Designing a minibinder against a HAD-IB family hydrolase

The target is a HAD-IB family hydrolase from Eubacteriales.

Target sequence: MTLITKKIYVNSGTKNKDKIKDFYINQQQNDDVIISASPRFVLAPICKELGIDNLICSEVDVHSGKYNGKNCHGEEKVVRFRAIYKEDKVDKFYSDSRSDTPMALISAEPFIIKGNTIKPWN

Starting binder sequence: GPNVFGASLLQPDWYQIDVEFEPSKPLKSQEELDKLLEENYDDLSQFFRNILSMIADDPDAYDVDNADMSMTSSKDGSEAYVRYIVKRKPQQ

Folding the sequences together gives this model.
Amino acid sequence: MTLITKKIYVNSGTKNKDKIKDFYINQQQNDDVIISASPRFVLAPICKELGIDNLICSEVDVHSGKYNGKNCHGEEKVVRFRAIYKEDKVDKFYSDSRSDTPMALISAEPFIIKGNTIKPWN
Amino acid sequence: GPNVFGASLLQPDWYQIDVEFEPSKPLKSQEELDKLLEENYDDLSQFFRNILSMIADDPDAYDVDNADMSMTSSKDGSEAYVRYIVKRKPQQ
Repeated sequence: MTLITKKIYVNSGTKNKDKIKDFYINQQQNDDVIISASPRFVLAPICKELGIDNLICSEVDVHSGKYNGKNCHGEEKVVRFRAIYKEDKVDKFYSDSRSDTPMALISAEPFIIKGNTIKPWN
Repeated sequence: GPNVFGASLLQPDWYQIDVEFEPSKPLKSQEELDKLLEENYDDLSQFFRNILSMIADDPDAYDVDNADMSMTSSKDGSEAYVRYIVKRKPQQ
């Protein structure tokens, strides 16, 4: 039996949404940057909801699933950030994944997030 | 410089991935749908795991071993809809 893919739809949710939203909104700045391996089509709705204009992420053709360029992961995040922000250093950096250590290393105050807890990256 | 947020900050507690497929022949009953899902379960599971790896910032945070997968069809049986629901692993 053969199945031919026609369309893919993604939905998601979180029970921690209000706490994370409140944390971000209380310190929101106009030059905030989201940097992610996730595709733009996944991230665009939350960025719009939060009023975030600066999104660096993987570019994926929705129809083919093919990447346009490299996966925005690990060291590539640093490459992509520096291409846009040149010599600027990251002030505060927040992530729940140690795979983001390359970004943390170029940040003045990196933080690791575990659930609802924010701690120094160490 | 700016503050920077990894989108893992915004990583959801669950994903629902719905895929529309065209079956090689029209599906006529729920029994045929159930059998199609059963026969293709491993291939579909891998397909959805690949999608999860593309969309999630940290795919390993999700409990793919206990994901839910179900199939329905259009009225004329010309399309199959597969729903895959996966939740984050329990906090450690």

All structures and outcomes here are computed predictions, and none has been confirmed by experiment.

Step 1. The loop mutation p.Lys25Glu is predicted to boost binding over the starting design and is carried forward. It reverses the charge, yet lysine and glutamate both only graze the target's Met1, so the contacts do not explain the gain.

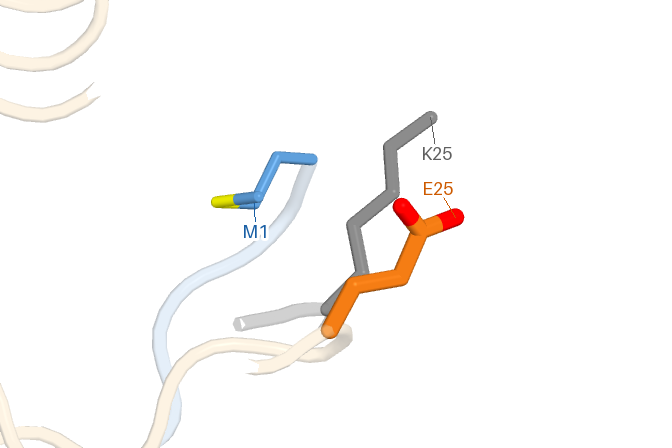
Binder mutation p.Lys25Glu beside target Met1, with the old side chain gray, the new one orange and the target blue. Here and below, any dashes link polar atoms that lie close in one sampled model; a bond that most other predictions lack is treated as absent in the text.

Step 2. With p.Pro2His + p.Glu20Gln + p.Phe47Trp, predicted affinity decreases sharply, and the mutations are dropped. In the binder's N-terminal loop, histidine gains hydrogen bonds but loses proline's contact with target Phe81. Gln20 keeps its strand pairing but no longer rests against target Lys6. In the helix, the bulkier Trp47 reaches target Thr5 and Ile8, while binder Ile51 loses Ile8. Disturbed nonpolar packing may outweigh the new bonds, though no single mutation can be blamed.

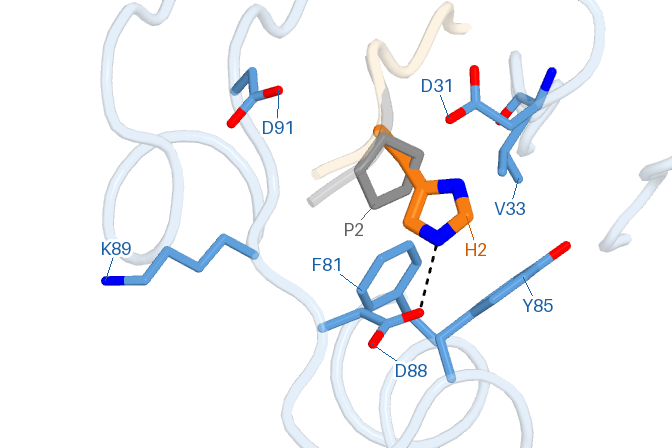
Binder mutation p.Pro2His among target residues including Asp31, Val33, Phe81, Tyr85 and Asp88.

Step 3. The pair p.Ser8Ala + p.Ala80Val is predicted to be advantageous and joins the best design so far. Loop residue Ala8 stays against target Asp96 but gives up serine's hydrogen bond to its backbone. On the binder's third strand, Val80 packs against target Leu3, which alanine hardly reaches. This hydrophobic contact may compensate for the lost bond and for a lost salt bridge between binder Asp57 and target Lys77.

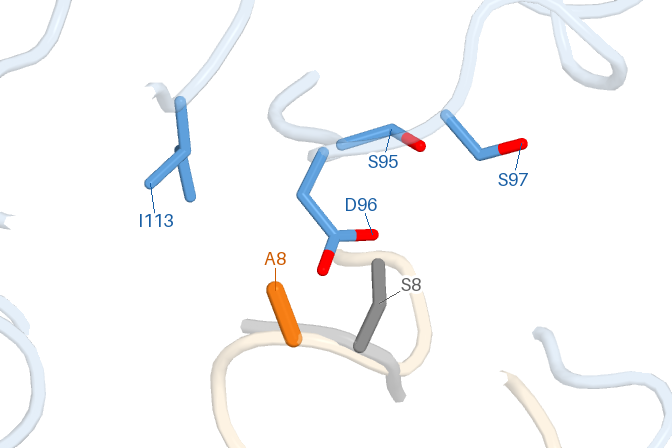
Binder mutation p.Ser8Ala with target Ser95, Asp96, Ser97 and Ile113.

Step 4. A binder carrying p.Val19Ala + p.Ser24Asp is less likely to bind, by the model, and is set aside. On the first strand, alanine appears too short to replace valine against target Ile8. In the following loop, Asp24 bonds to the side chain of target Thr2 but loses serine's bonds to its backbone. Binder Val80 also loses target Leu3.

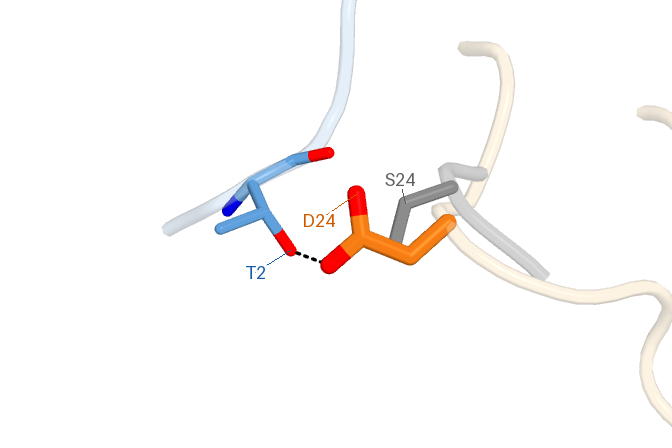
Binder mutation p.Ser24Asp at target Thr2, with the old binder overlaid on the new pose.

Step 5. Together, p.Gly6Phe + p.Glu22Lys are predicted to be severely damaging and are not kept. Phe6 lays its ring against target Tyr24 and Tyr94, but glycine's backbone hydrogen bond to Tyr94 disappears, and binder Phe5 loses target Ile34. The ring may push the loop out of place. Lys22 retains glutamate's strand contacts, although it brings a positive charge beside target Lys6.

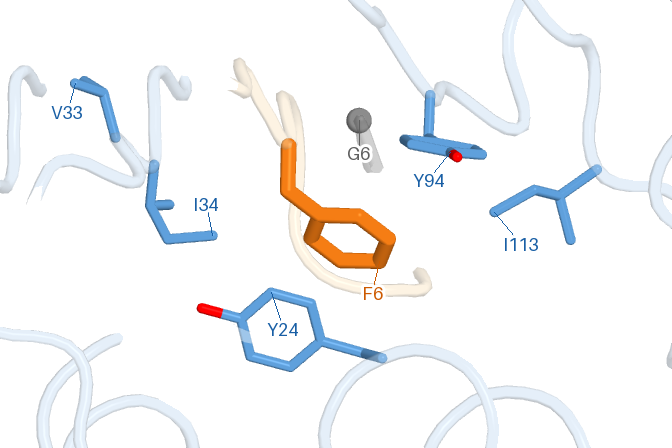
Binder mutation p.Gly6Phe near target Tyr24, Ile34 and Tyr94, with the old binder overlaid on the new pose.

Step 6. The combination p.Glu22Ser + p.Ile55His is predicted to be tolerated, without a gain, so the best design so far stands. Ser22 preserves the backbone bond to target Ile4, which needs no particular side chain, and the contact with Lys6. In the helix, His55 still meets target Val10 but loses Val42, while binder Ile17 gains contact with Val10, perhaps offsetting the loss.

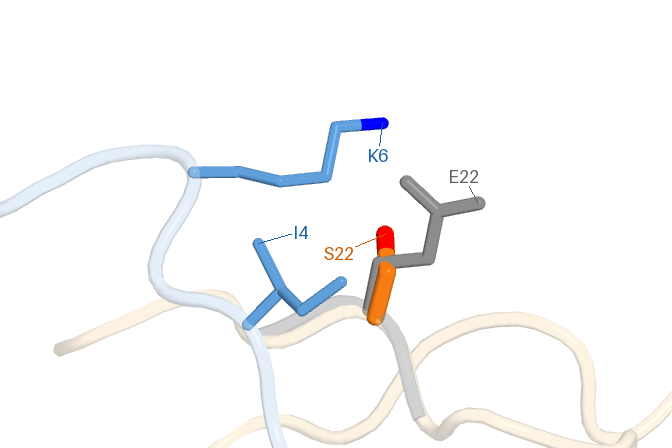
Binder mutation p.Glu22Ser with target Ile4 and Lys6, the old binder superimposed on the new pose.

Step 7. Introducing p.Leu9Arg + p.Val19Ser is predicted to diminish binding greatly, and both are discarded. Loop residue Arg9 keeps leucine's contact with target Ile20 but not with Tyr24, and Ser19 only brushes target Ile8. Each puts a polar group where a hydrophobic side chain sat against the target, a plausible cost at either site.

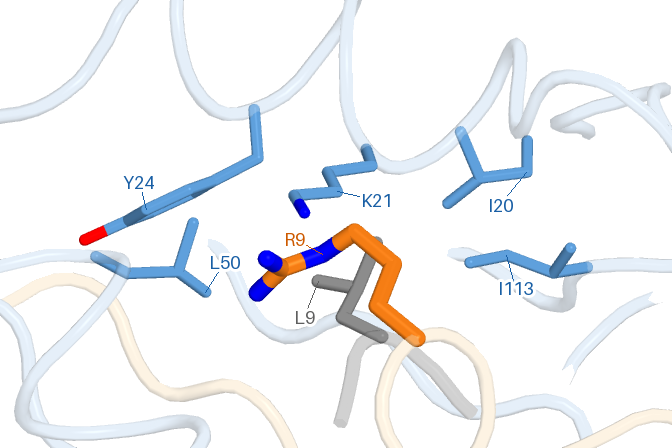
Binder mutation p.Leu9Arg among target Ile20, Lys21, Tyr24, Leu50 and Ile113.

Step 8. After p.Gln91Glu, predicted affinity is essentially unchanged, and glutamine stays. This residue in the binder's C-terminal tail skims target Gly115. Glutamate also approaches target Lys114, but apparently too loosely for the opposite charges to matter.

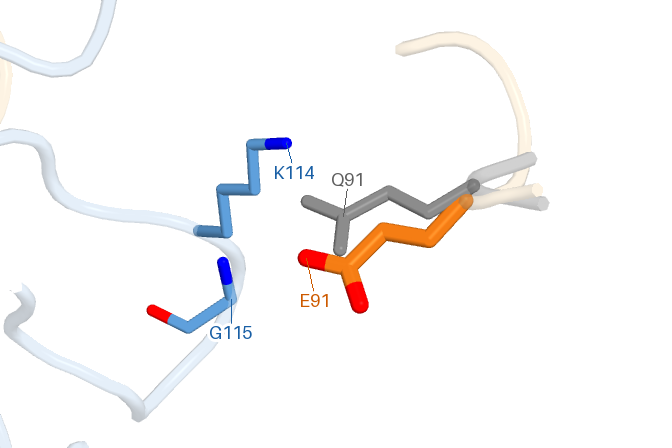
Binder mutation p.Gln91Glu near target Lys114 and Gly115, with the old binder overlaid on the new pose.

Step 9. With p.Gly6Val + p.Phe21Val, the design is far less likely to bind, by the model, and is dropped. Val6 keeps the backbone bond to target Tyr94 and adds contacts with Phe93 and Ser95, but the loop's other contacts shift: binder Ala8 leaves target Asp96, and binder Leu9 trades target Ile20 and Tyr24 for Tyr94. Val21 meets the same target stretch as phenylalanine, Leu3 to Thr5, with a smaller side chain. Either crowding in the loop or thinner packing on the strand could be responsible.

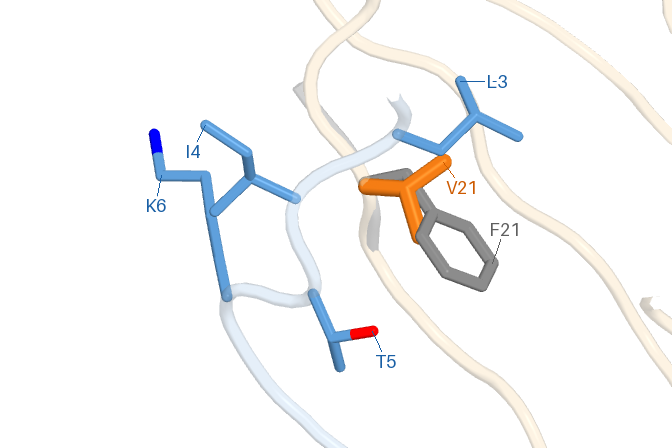
Binder mutation p.Phe21Val along target Leu3 to Lys6, the old binder superimposed on the new pose.

Step 10. The mutations p.Pro2Asp + p.Leu10Glu are predicted to be highly damaging and are rejected. In the best design so far, Pro2 nestles against target Val33, Phe81 and Tyr85, and Leu10 against target Ile34 and Ile46. The mutant cannot be placed reliably, so its contacts are unknown. Burying carboxylates in these largely nonpolar sites would probably be costly.

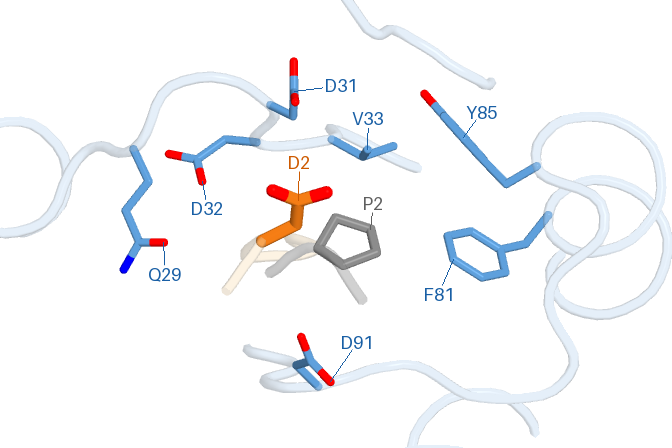
Binder mutation p.Pro2Asp with target residues including Asp31, Val33, Phe81, Tyr85 and Asp91.

Step 11. With p.Ala7Gly + p.Glu25Arg + p.Val64Ser, predicted affinity increases, and all three loop mutations are carried forward. Arg25 lies against target Met1, which glutamate only grazes. Gly7, like alanine, hardly touches target Ile35 and Ser36, and position 64 has no stable target contact before or after. Packing by arginine's long side chain is the visible change, but its share of the gain is not isolated.

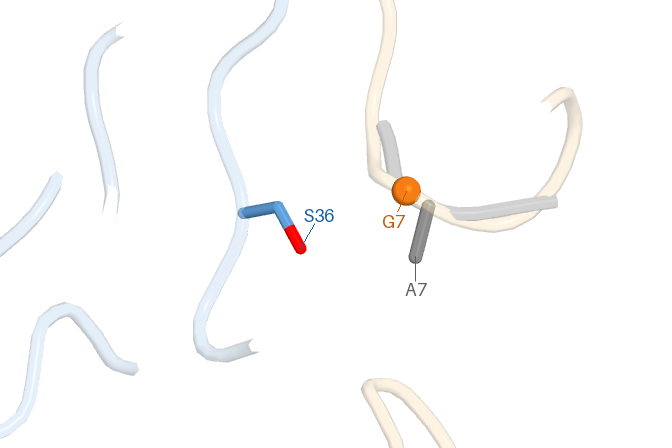
Binder mutation p.Ala7Gly beside target Ser36.

Step 12. On its own, p.Asp13Lys is predicted to diminish binding, so aspartate stays. At the start of the binder's first strand, lysine retains the backbone bond to target Gly13 and the contact with Thr14, but loses the hydrogen bond to the backbone of Lys15. Aspartate's side chain can accept a bond from a backbone NH and lysine's cannot, which likely explains the decline.

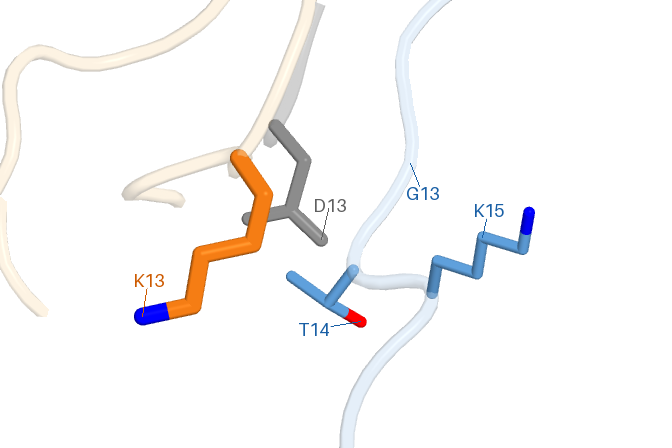
Binder mutation p.Asp13Lys with target Gly13, Thr14 and Lys15.

Step 13. Restoring earlier residues through p.Arg25Glu + p.Val80Ala is predicted to be damaging, and neither is adopted. Glu25 barely reaches target Met1, and Ala80 barely reaches target Leu3. This suggests that packing around the target's N-terminus matters, without showing which position matters more.

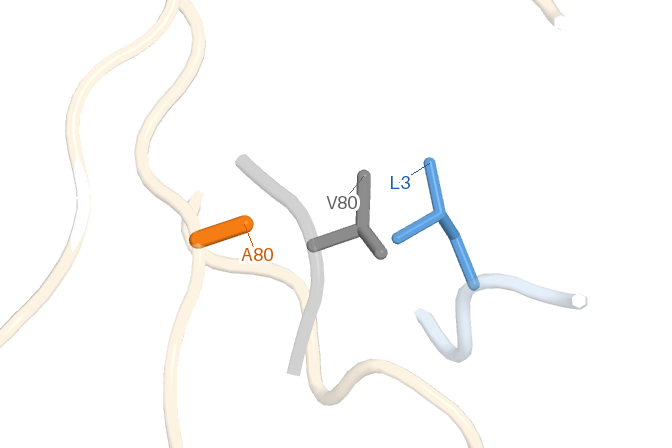
Binder mutation p.Val80Ala beside target Leu3.

Step 14. The mutation p.Asp18Leu is predicted to be neutral and is not retained. Both residues pair with the backbone of target Tyr9 and lean against that residue. Their very different chemistry suggests that this strand position contributes mainly through its backbone.

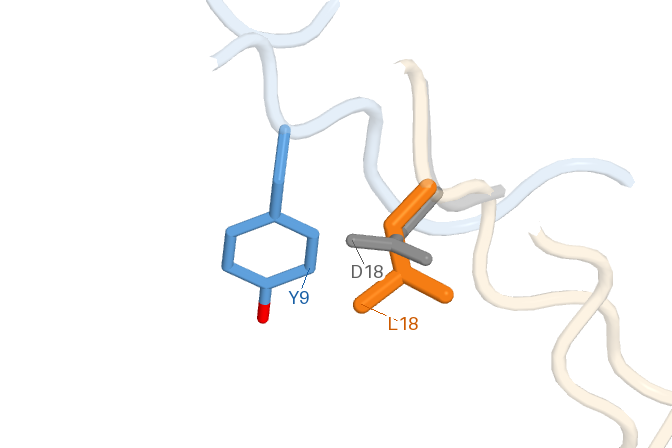
Binder mutation p.Asp18Leu next to target Tyr9.

Step 15. A binder with p.Ala8Ser + p.Leu37Phe is about as likely to bind, by the model, as the best design so far, which stands. Serine, like alanine, rests on target Asp96, and helix position 37 has no lasting target contact either way. Unless the two effects cancel, this hints that the gain in step 3 owes more to Val80 than to Ala8.

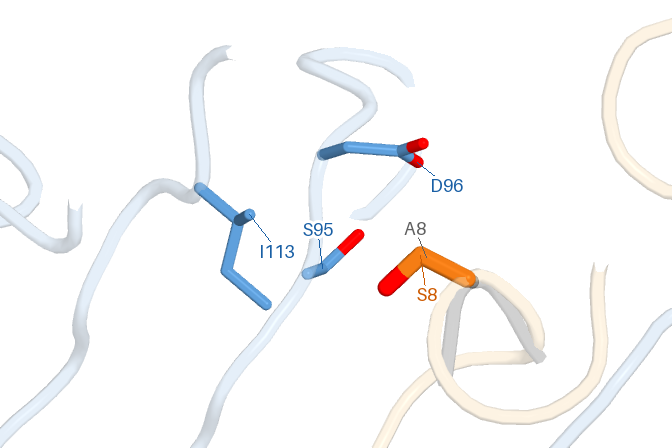
Binder mutation p.Ala8Ser with target Ser95, Asp96 and Ile113.

Step 16. In the tail, p.Gln91Tyr is predicted to be tolerated but no better, and is left out. Glutamine and tyrosine both lie against target Gly115, and the aromatic ring finds no additional partner.

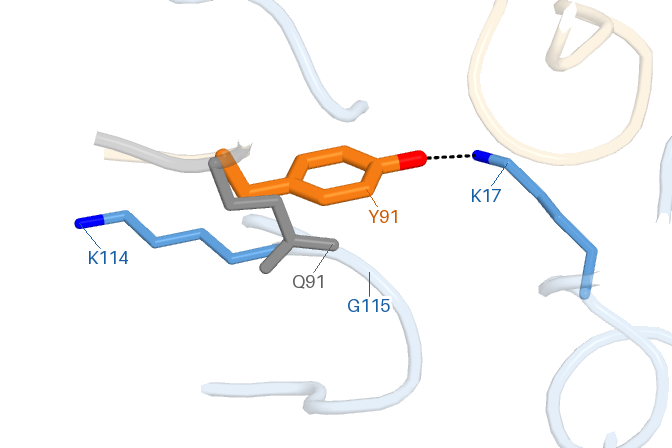
Binder mutation p.Gln91Tyr near target Lys17, Lys114 and Gly115, with the old binder overlaid on the new pose.

Step 17. With p.Pro12Thr + p.Ser24Glu, predicted affinity decreases, and the pair is discarded. Just before the first strand, Thr12 keeps proline's contact with target Ser12 but loses Gly13. Glu24 preserves backbone pairing with target Thr2, but its side chain bonds to the threonine's side chain instead of its backbone, and binder Arg25 loses target Met1. As in step 4, serine may fit better than an acidic residue, though a second mutation clouds both comparisons.

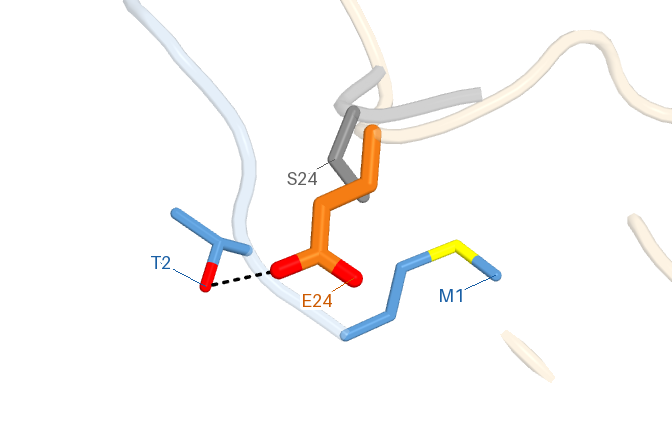
Binder mutation p.Ser24Glu with target Met1 and Thr2, the old binder superimposed on the new pose.

Step 18. Combining p.Gln16Leu + p.Ile51Thr is predicted to diminish binding, and neither is kept. Leu16 maintains the strand's backbone bond to target Asn11. In the helix, the smaller, more polar Thr51 nearly loses touch with target Ile8, making lost hydrophobic packing the likelier cause.

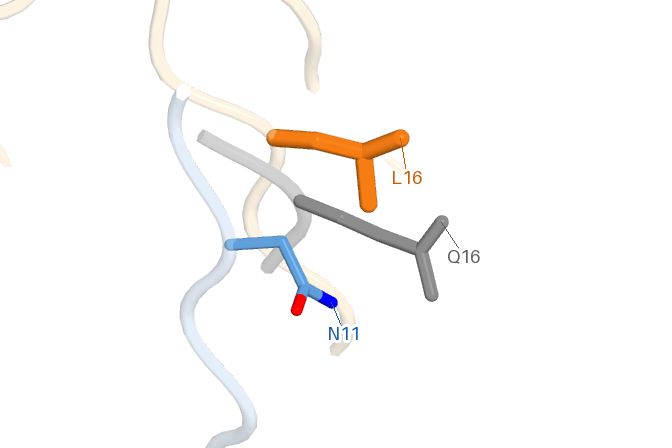
Binder mutation p.Gln16Leu beside target Asn11.

The best design overall comes from step 11 and is far more likely to bind, by the model, than the starting design. Its net changes are p.Ala7Gly + p.Ser8Ala + p.Lys25Arg + p.Val64Ser + p.Ala80Val.

Final binder sequence: GPNVFGGALLQPDWYQIDVEFEPSRPLKSQEELDKLLEENYDDLSQFFRNILSMIADDPDAYDSDNADMSMTSSKDGSEVYVRYIVKRKPQQ

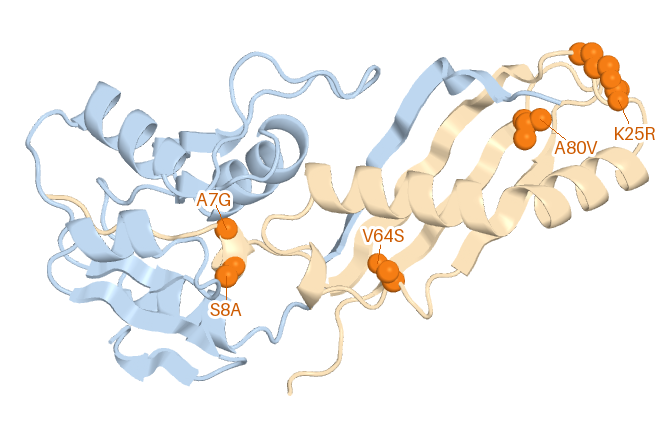
The final complex, with the target pale blue, the binder pale orange and side chains that differ from the start as orange spheres.

The predictions favor a binder that pairs with the target's backbone and covers the nonpolar surface alongside. In the binder's N-terminal loop, that means Pro2, Val4 and Phe5 against the target's Val33, Ile34, Phe81 and Tyr94 region, glycine at position 6, and leucines at 9 and 10. Along the first strand, they favor a hydrogen bond acceptor at 13 and substantial hydrophobic side chains at 19 and 21, with Val19 and the helix's Ile51 sharing target Ile8. Around the target's N-terminus, they favor binder Ser24 at Thr2, Arg25 at Met1 and Val80 at Leu3.

Binder positions 8, 18 and 91 appear permissive, and serine at 22 with histidine at 55 is tolerated. The predictions argue against bulk at position 6, charged residues in the loop's nonpolar sites, lysine at 13, acidic residues at 24, and smaller or polar side chains facing target Ile8. Apart from position 13, these cautions are inferred from mutations made in combination.